Interviewer: What stands out on this target is a lysine on a helix, with an arginine one turn before it and another one turn after, and leucines close by. The target is the DUF6398 domain-containing protein from Phycisphaerae bacterium, and the binder is a nanobody. Residues are numbered sequentially along each chain.

The target's sequence: MAAQPQIDERSCRESLERFFGDHPDTATQRRALKALRLLAACETPLRGKPEGWAAGIIYSLANQDRRACGVPGLLNSEVEALFGVSIGTIRKRAAQIERLLAV

The starting nanobody: QVQLQESGGGSVQAGGSLTLSCAASGYDSLIPIYGWFRQAPGKENEGVAAIDIVFLRTTYADSVKGRFTISRDNAKDTVYLRMNSLKPEDTAIYYCASAKGGLLNPEKYKYWGQGTQVTVSS

The predicted pose of the binder on its target:
């Protein structure tokens, strides 16, 4: 039995669902929810605000083939405002997600 | 807990095309990687293509780059291998497999299909 919660999966899911409600993309949303389930199964605790993890998931999916693109159609400041976390945190979370879910 | 079923194999002439399908049933929410492998008579199992269903990143063996395309239909839990410009050396039993990781390394793959024969004649 886990002594401590890994990630607040419900809050992270809600954050993702709000984002995709305003930015519809069913295929990307399915990929984001899969990423969340994989992160929730990680043995290492994933500390920090669930909004940061949600933004990290979206950021990593948006930039899978370009290093400097960010989230398409949004300024970094707009992404920060949407999720309530700094772009530095978002990039750190995206890098963590990419390593944790790498082959 | 995941069952993989290949389909779409058959015989074609060199230069032809085939599309293989791999339907996944059962469930393992922790499996993000699907790959295609092939084994020709007298040869070792070789990785052909792999796809990460989260990031949609693909990897190909050098021998098939530019000719084969791996893709995923998330709505149907199906992975495809589109094979164009087929050559006699592509003749093999093709296997679908899935894993937590491992690119084109068959030793890393956990679940395997039963295989489908592809035969390319001159």
């Amino acid at each position: 039995m886990a002594a401590q919660p890994q990630i607040d999966e419900r809050s992270c899911r809600e954050s993702l669902e709000r984002f995709f409600g305003d930015h519809p993309d069913t295929a990307t949303q399915r990929r984001a929810l899969k990423a969340l389930r994989l992160l929730a199964a990680c043995e290492t605790p994933l500390r920090g605000k669930p909004e940061g993890w949600a933004a990290g998931i979206i950021y990593s999916l948006a930039n899978q083939d370009r290093r400097a693109c960010g989230v398409p159609g949004l300024l970094n400041s707009e992404v920060e405002a949407l999720f309530g976390v700094s772009i530095g945190t978002i990039r750190k979370r995206a890098a963590q997600i990419e390593r944790l879910l790498a082959v | 807990q995941v069952q993989l079923q290949e389909s779409g194999g058959g015989s074609v002439q060199a230069g032809g095309s085939l599309t293989l399908s791999c339907a996944a049933s059962g469930y393992d929410s922790l499996i993000p990687i699907y790959g295609w492998f092939r084994q020709a008579p007298g040869k070792e199992n070789e990785g052909v293509a792999a796809i990460d269903i989260v990031f949609l990143r693909t990897t190909y063996a050098d021998s098939v780059k530019g000719r084969f395309t791996i893709s995923r239909d998330n709505a149907k839990d199906t992975v495809y291998l589109r094979m164009n410009s087929l050559k006699p050396e592509d003749t093999a039993i093709y296997y679908c497999a899935s894993a937590k990781g491992g690119l084109l390394n068959p030793e890393k793959y956990k679940y395997w299909g039963q295989g489908t024969q592809v035969t390319v004649s001159s």

How does the nanobody sit on that surface, and how far can we trust the picture?

Designer: Everything here about structure or binding comes from computational prediction, not from measurement. In the starting model, the binder's S29, in CDR1, makes a backbone hydrogen bond to the target's K34. V54 and L56, in CDR2, lie near the target's R31, and F55 reaches a greasy patch that includes L61 and L101. From CDR3, L103 meets the target's V103, at the chain's end.

Interviewer: Take P32->Y in CDR1. Judge the variant: does predicted binding to the target drop?

Designer: No, it is predicted to climb, so Y32 enters the running best. P32 rests only against the target's L38. Y32 keeps that contact, adds L101 and V103, and its side chain hydrogen bonds to L101's backbone. Nearby, D52 now meets V103 and I53 meets K34. The likely reason is that tyrosine offers both an aromatic face and a polar group, where proline has only a small greasy surface.

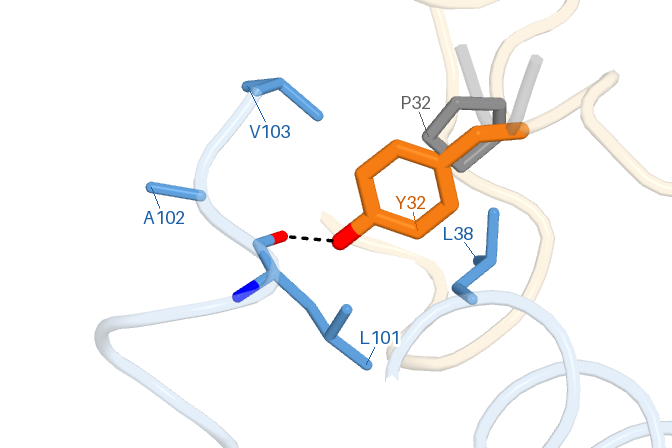
P32->Y in the binder, old side chain in gray and new one in orange, with the target's L38, L101, A102 and V103 in blue. Throughout, dashed lines are the polar contacts of just the one model drawn; only those that persist from model to model count as bonds in the text.

Interviewer: Next is R57->S in CDR2. In which direction does it shift predicted affinity?

Designer: Downward; affinity is predicted to fall, and R57 stays. The arginine's side chain hydrogen bonds to the backbone of the target's L101. S57 has only a faint contact with Q64. F55 also loses L101, and the binder's N74 loses R31. Serine is probably too short to replace the arginine's reach.

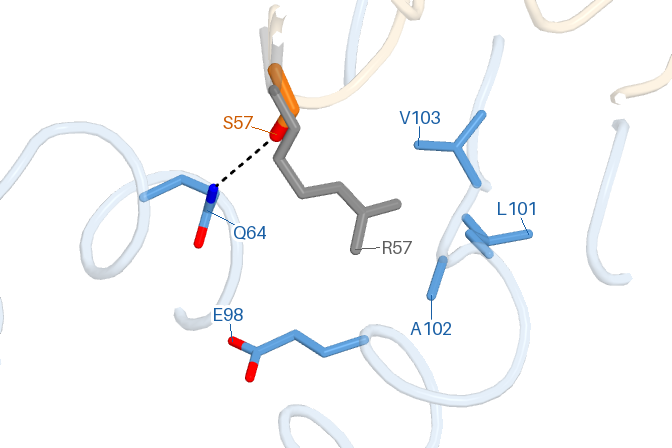
R57->S in the binder, with the target's Q64, E98, L101, A102 and V103.

Interviewer: I53->T, also in CDR2: predicted gain, loss or no change?

Designer: No change is predicted, and the running best keeps I53. The isoleucine lies against the target's K34, while T53 only grazes R31 and K34. That greasy contact with the lysine seems to carry little weight, since thinning it costs nothing visible.

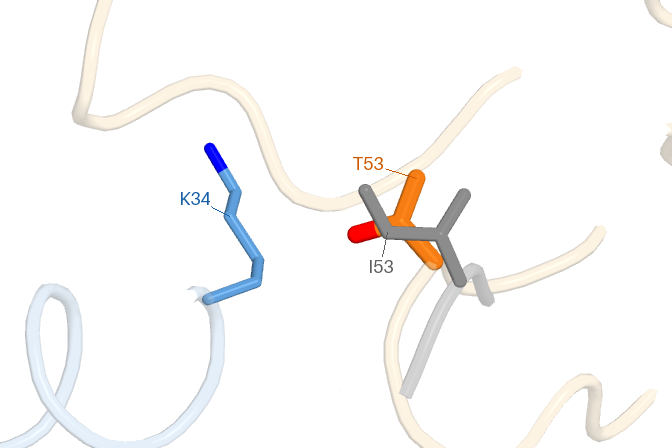
I53->T in the binder, with the target's K34.

Interviewer: Now four mutations together: Y27->L and, in CDR2, I53->V, V54->G and F55->W. True or false: they make a weaker predicted binder?

Designer: True, and by a wide margin; the variant is set aside. Before the change, Y27 lightly touches the target's R37 and I53 meets K34. V54 makes a backbone hydrogen bond to R31 and covers K34 and A35, while F55 fills a patch of S60, L61, Q64, E98 and L101. The variant has no reliable predicted placement, so its new contacts can't be read. Glycine removes the side chain at 54, which may hurt, but nothing here separates the four.

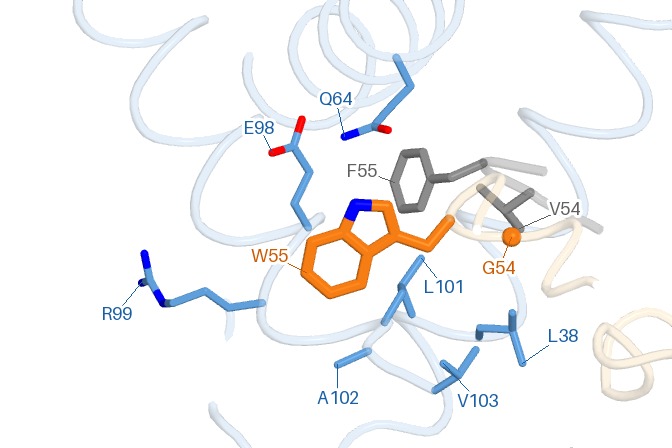
F55->W and V54->G, laid onto the earlier pose, with the target's L38, Q64, E98, R99, L101, A102 and V103.

Interviewer: D52->N swaps an acid for its amide in CDR2. What's the predicted verdict on binding?

Designer: Favorable: stronger binding is predicted, and N52 joins Y32 in the running best. D52 sits against the target's V103. N52's side chain instead hydrogen bonds to the backbone of L101. The gain comes despite lost contacts: Y32 with V103, I53 with K34, and V54 with A35. A neutral amide plausibly suits this spot better than a charged acid.

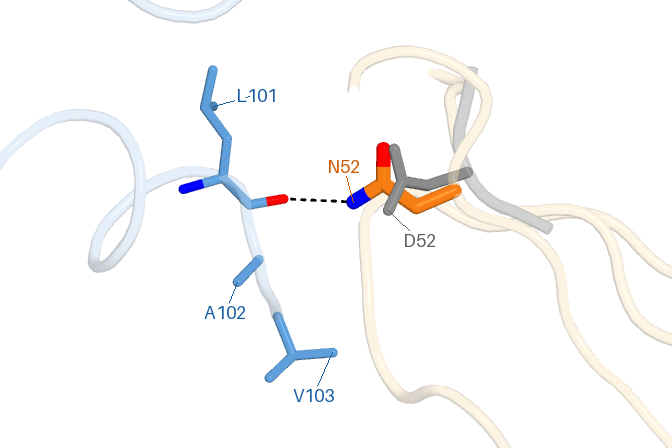
D52->N in the binder, with the target's L101, A102 and V103.

Interviewer: Then S29->L and Y32->H in CDR1, with N52->K and V54->Y in CDR2. Does predicted binding drop?

Designer: Yes, it is predicted to drop sharply, and none of the four is kept. They replace S29, with its backbone bond to the target's K34 and its contact with R37; Y32, against L38 and L101; N52, bonded to L101's backbone; and V54, which holds R31 and K34. No dependable pose emerges for the variant. K52 adds positive charge near an already basic surface, a possible handicap, but the blame can't be divided.

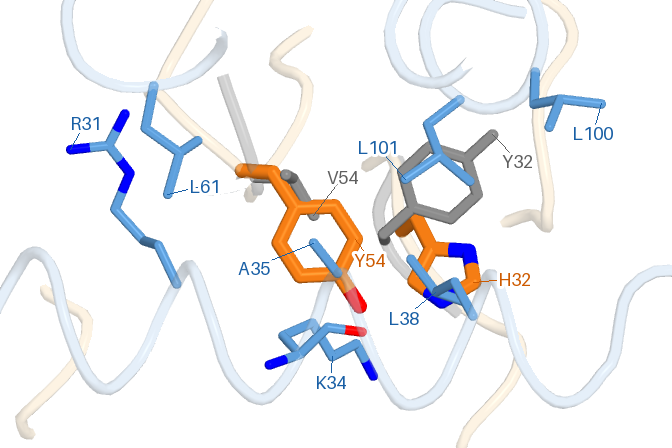
V54->Y and Y32->H, laid onto the earlier pose, with the target's R31, K34, A35, L38, L61, L100 and L101.

Interviewer: F55->W now comes by itself. Which way does predicted affinity go?

Designer: Downward, so F55 remains. The phenylalanine touches the target's S60, L61, E98 and L101. W55 keeps all four, adds Q64 and I97, and its side chain hydrogen bonds to L101's backbone. Y32, I33 and R57 gain contacts as well, while V54 loses K34. On contacts alone this should look better, so they don't explain the loss. The larger ring may simply be a poorer fit.

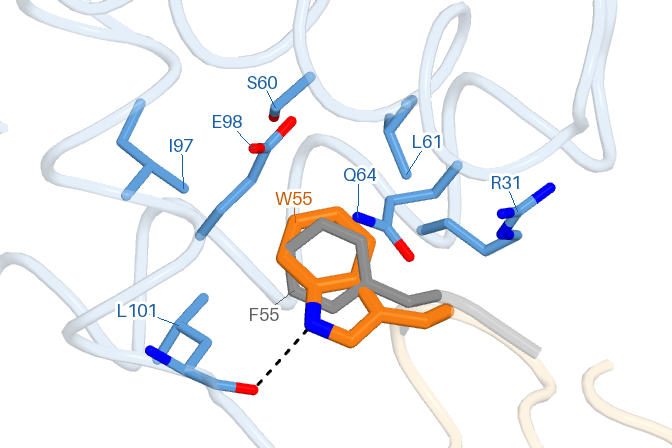
F55->W in the binder, with the target's R31, S60, L61, Q64, I97, E98 and L101.

Interviewer: Another group: S29->E and Y32->M in CDR1, N52->S and L56->H in CDR2. Predicted gain, loss or no change?

Designer: No change is predicted, and the running best stands. E29 gives up the backbone bond to the target's K34 and the firm contact with R37, keeping light touches on K34, L38 and A41. M32 holds L38 and L101 and adds V103. S52 swaps the bond to L101's backbone for contact with V103, and H56 stays on R31, as L56 does. I33, I53 and V54 each pick up a contact. Gains and losses may cancel, but the mix hides what each mutation does.

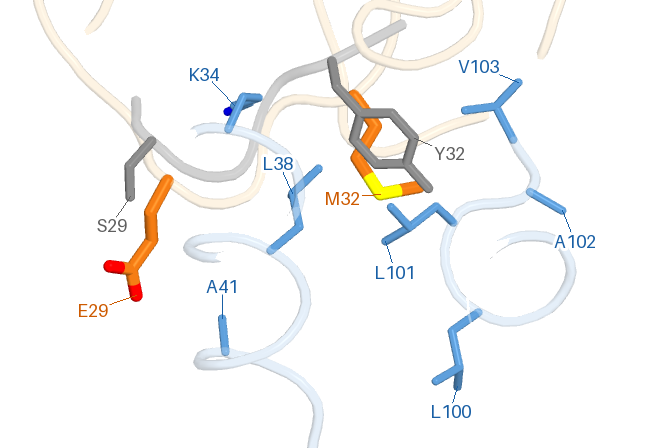
Y32->M and S29->E in the binder, with the target's K34, L38, A41, L100, L101, A102 and V103.

Interviewer: Y32->V puts a small greasy side chain in the tyrosine's place. True or false: the binder is predicted to weaken?

Designer: True, it is predicted to become weaker, so Y32 stays. The tyrosine spans the target's L38 and L101; V32 reaches only L38. V54 also lets go of K34, and the binder's L103 lets go of V103, while R57 gains a hydrogen bond to Q64. Valine is probably too small to cover both leucines.

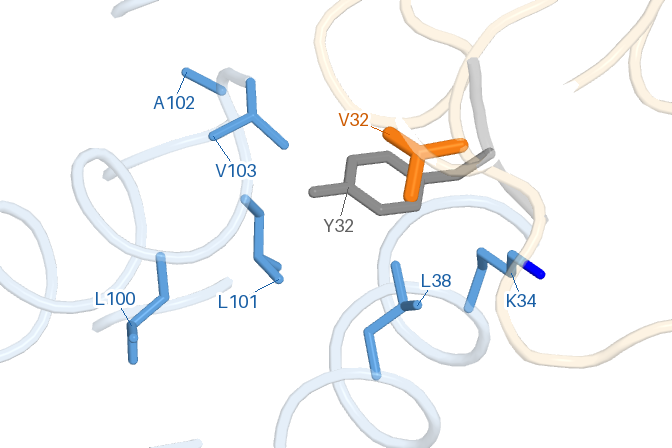
Y32->V in the binder, with the target's K34, L38, L100, L101, A102 and V103.

Interviewer: What's the predicted verdict on S29->F and L30->Y in CDR1, L56->F in CDR2 and G102->N in CDR3, all at once?

Designer: Unfavorable: much weaker binding is predicted, and the running best is unchanged. Yet F29 keeps S29's backbone bond to the target's K34 and its contact with R37. Y30 settles against A41, where L30 has only light touches on K34, L38 and A41. F56 stays on R31 and adds Q64, and N102 grazes V103, where G102 has no steady contact. The contacts don't account for so large a loss, nor do they single out a culprit.

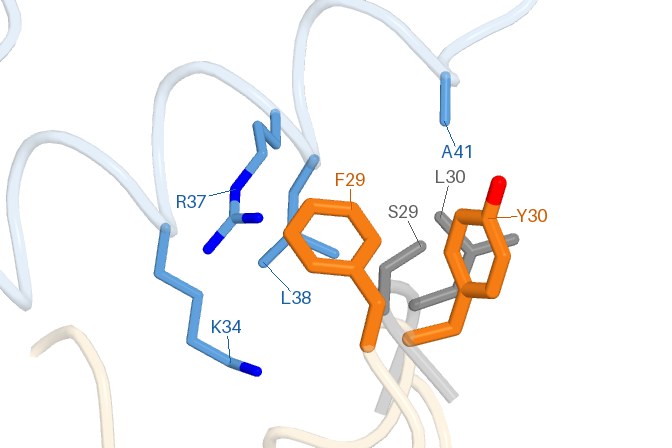
S29->F and L30->Y in the binder, with the target's K34, R37, L38 and A41.

Interviewer: L30->G strips position 30 in CDR1 bare. Does predicted binding drop?

Designer: Yes, it is predicted to drop a long way, and L30 is retained. The leucine touches the target's K34, L38 and A41 only lightly, and G30 keeps just a trace of L38. The effect spreads: S29 loses its backbone bond to K34, and V54 loses its contact there. Losing the greasy side chain likely matters, and glycine may also loosen the loop.

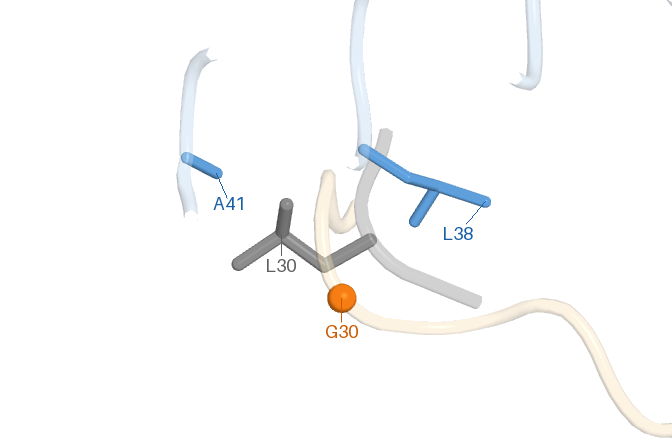
L30->G in the binder, with the target's L38 and A41.

Interviewer: And L30->Y alone? In which direction does predicted affinity move?

Designer: Downward, so L30 holds its place. Y30 sits more firmly against the target's A41 than the leucine does, and R57 gains a hydrogen bond to Q64. Those contacts don't explain the loss; a bulky ring may suit this spot less well than leucine.

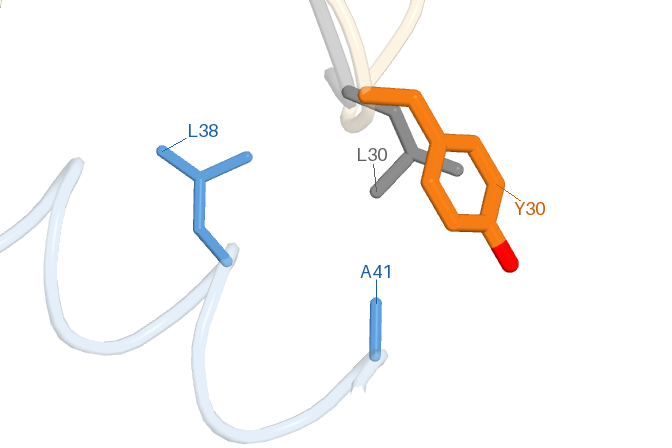
L30->Y in the binder, with the target's L38 and A41.

Interviewer: N52->T keeps a polar group in CDR2 but removes the amide. Predicted gain, loss or no change?

Designer: A large loss is predicted, and N52 stays. The asparagine's side chain hydrogen bonds to the backbone of the target's L101. With T52 the predicted placement is no longer trustworthy, so there are no new contacts to compare. Loss of the amide may matter, though S52 was tolerated alongside three other mutations, so that reading is tentative.

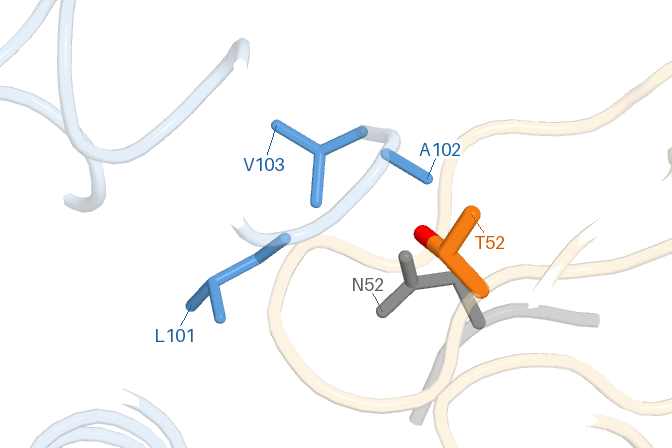
N52->T in the binder, with the target's L101, A102 and V103.

Interviewer: Back to position 30 with L30->F, a ring without the hydroxyl. True or false: it makes a weaker predicted binder?

Designer: True, weaker binding is predicted, and the leucine stays. F30 rests against the target's A41, and Y27 gains contact with R37, so again the contacts don't show why. Since the ring fails with or without a hydroxyl, its bulk or shape is the likelier problem.

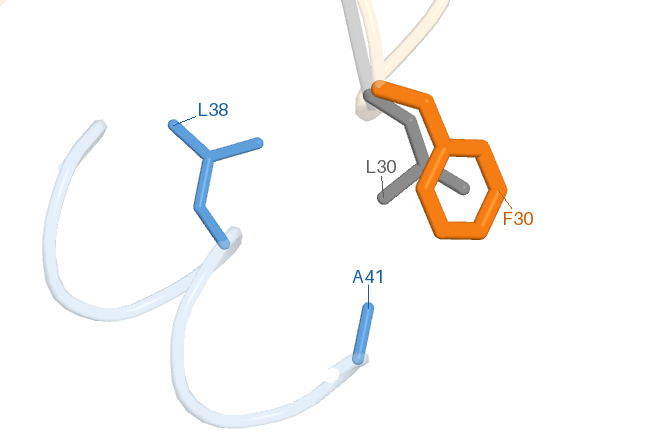
L30->F in the binder, with the target's L38 and A41.

Interviewer: Four more together: S29->E in CDR1, V54->T in CDR2, and K100->S and L103->V in CDR3. What's the predicted verdict?

Designer: Favorable: stronger binding is predicted, and all four join Y32 and N52 in the running best. E29 keeps the backbone bond to the target's K34 and the contact with R37, and adds a salt bridge to R37. T54 gives up V54's backbone bond to R31 but lies against R31, K34 and A35. Position 100 has no steady contact before or after, and the binder's V103 loses the touch L103 had on the target's V103. L30 now meets A41 and F55 meets A35. An acid facing an arginine is a plausible source of the gain, but no single mutation can claim it.

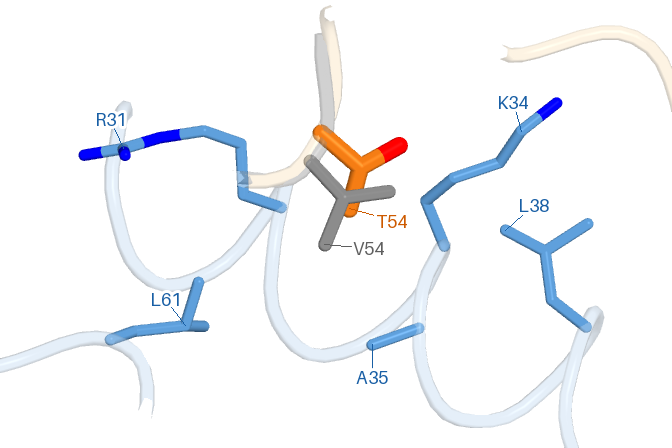
V54->T in the binder, with the target's R31, K34, A35, L38 and L61.

Interviewer: Next, I31->F in CDR1 with N52->Q, I53->T and R57->F in CDR2. Does predicted binding drop?

Designer: Yes, a steep drop is predicted, and the running best is untouched. I31 and I53 have only light contacts, with the target's K34 and R31 respectively. N52 bonds to L101's backbone, and R57 lies against V103 despite the like charge of R66 nearby. The variant yields no pose worth reading. Q52 keeps an amide on a longer side chain, which may not fit, but the four can't be told apart.

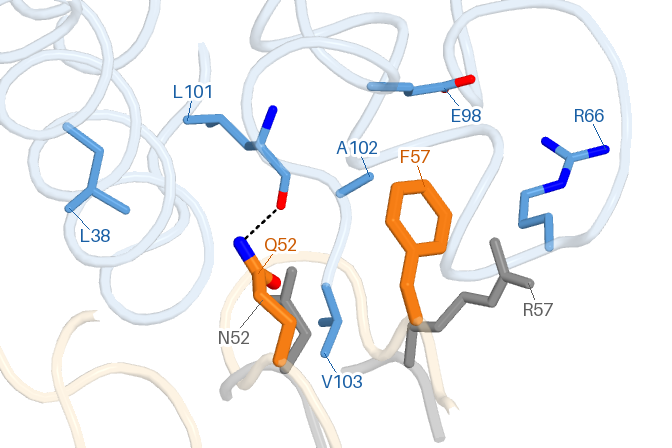
R57->F and N52->Q in the binder, with the target's L38, R66, E98, L101, A102 and V103.

Interviewer: E29->D shortens the acid in CDR1. Which way does predicted affinity shift?

Designer: Neither direction; it is predicted to stay level, and E29 is kept. D29 retains the backbone bond to the target's K34 and the salt bridge with R37, losing only the broader contact with R37. R57 gains contact with Q64 and a hydrogen bond to its backbone. Retaining the negative charge probably explains why so little changes.

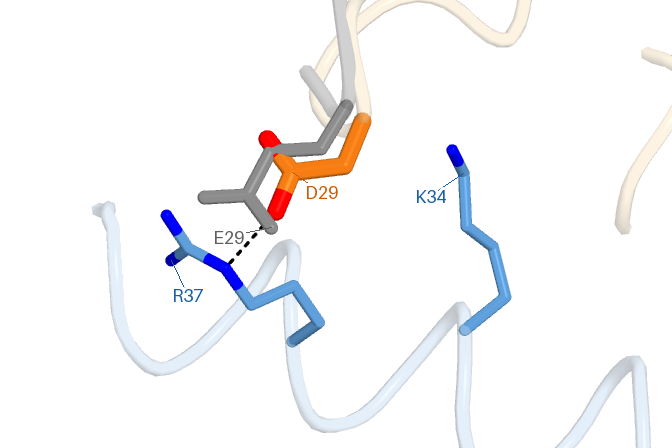
E29->D in the binder, with the target's K34 and R37.

Interviewer: L30->W puts the largest side chain at position 30. Predicted gain, loss or no change?

Designer: A loss is predicted, and L30 stays. The leucine rests against the target's A41; W30 covers R37, L38 and A41. R57 also gains contact with Q64 and hydrogen bonds to the backbones of S60 and N63, while E29 loses its contact with R37. More contact again comes with weaker predicted binding, perhaps because the ring is too bulky here.

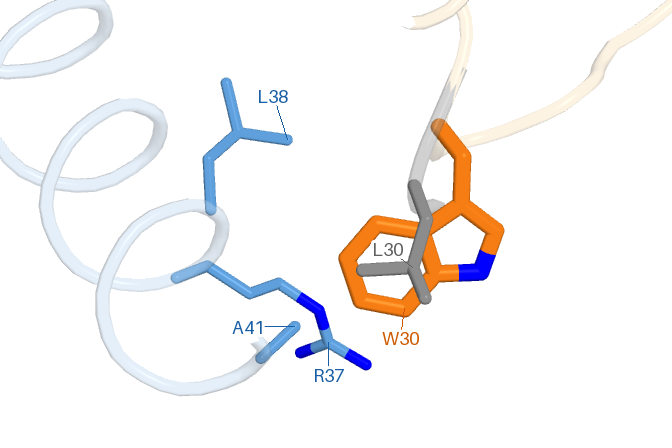
L30->W in the binder, with the target's R37, L38 and A41.

Interviewer: Which design stands as the overall best?

Designer: The one carrying S29->E, P32->Y, D52->N, V54->T, K100->S and L103->V. It is predicted to bind far better than the start, with a confident modelled interface.

The best design: QVQLQESGGGSVQAGGSLTLSCAASGYDELIYIYGWFRQAPGKENEGVAAINITFLRTTYADSVKGRFTISRDNAKDTVYLRMNSLKPEDTAIYYCASASGGVLNPEKYKYWGQGTQVTVSS

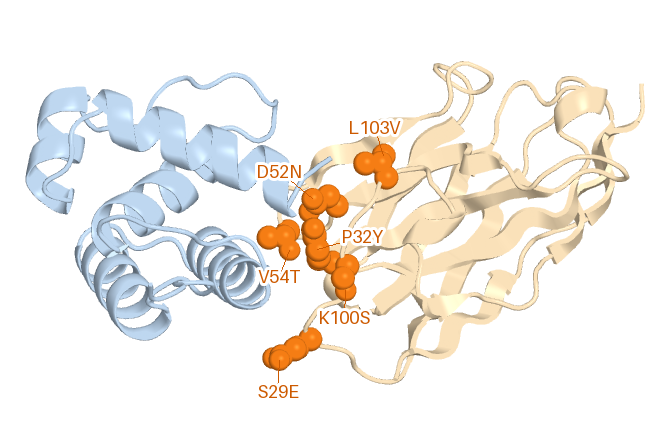
The whole complex, target pale blue and binder pale orange, with the side chains that differ from the start as orange spheres.

Interviewer: So what does this target want from a binder?

Designer: The predictions favor CDR1 and CDR2 carrying the interface. At 32, they favor tyrosine, broad enough for the target's L38 and L101; proline and valine do worse alone, and methionine is only tested in company. At 52, asparagine, bonding to L101's backbone, beats aspartate and threonine; serine remains an open question. At 30, keep leucine: glycine, tyrosine, phenylalanine and tryptophan all lose, even when they add contacts.

At 55, phenylalanine suits the greasy patch better than tryptophan. At 57, arginine beats serine, even with the target's R66 close by. At 29, an acid can pair with R37, and glutamate and aspartate look interchangeable, though glutamate's own benefit is never isolated. Threonine at 54 shares that doubt. Leucine at 56 covers R31, but its replacements are only tried in groups. Position 53 tolerates threonine, at least in an early background.

What to avoid, on these predictions, is stripping position 30 bare, forcing large rings into 30 or 55, and assuming that a longer list of contacts means a better predicted binder.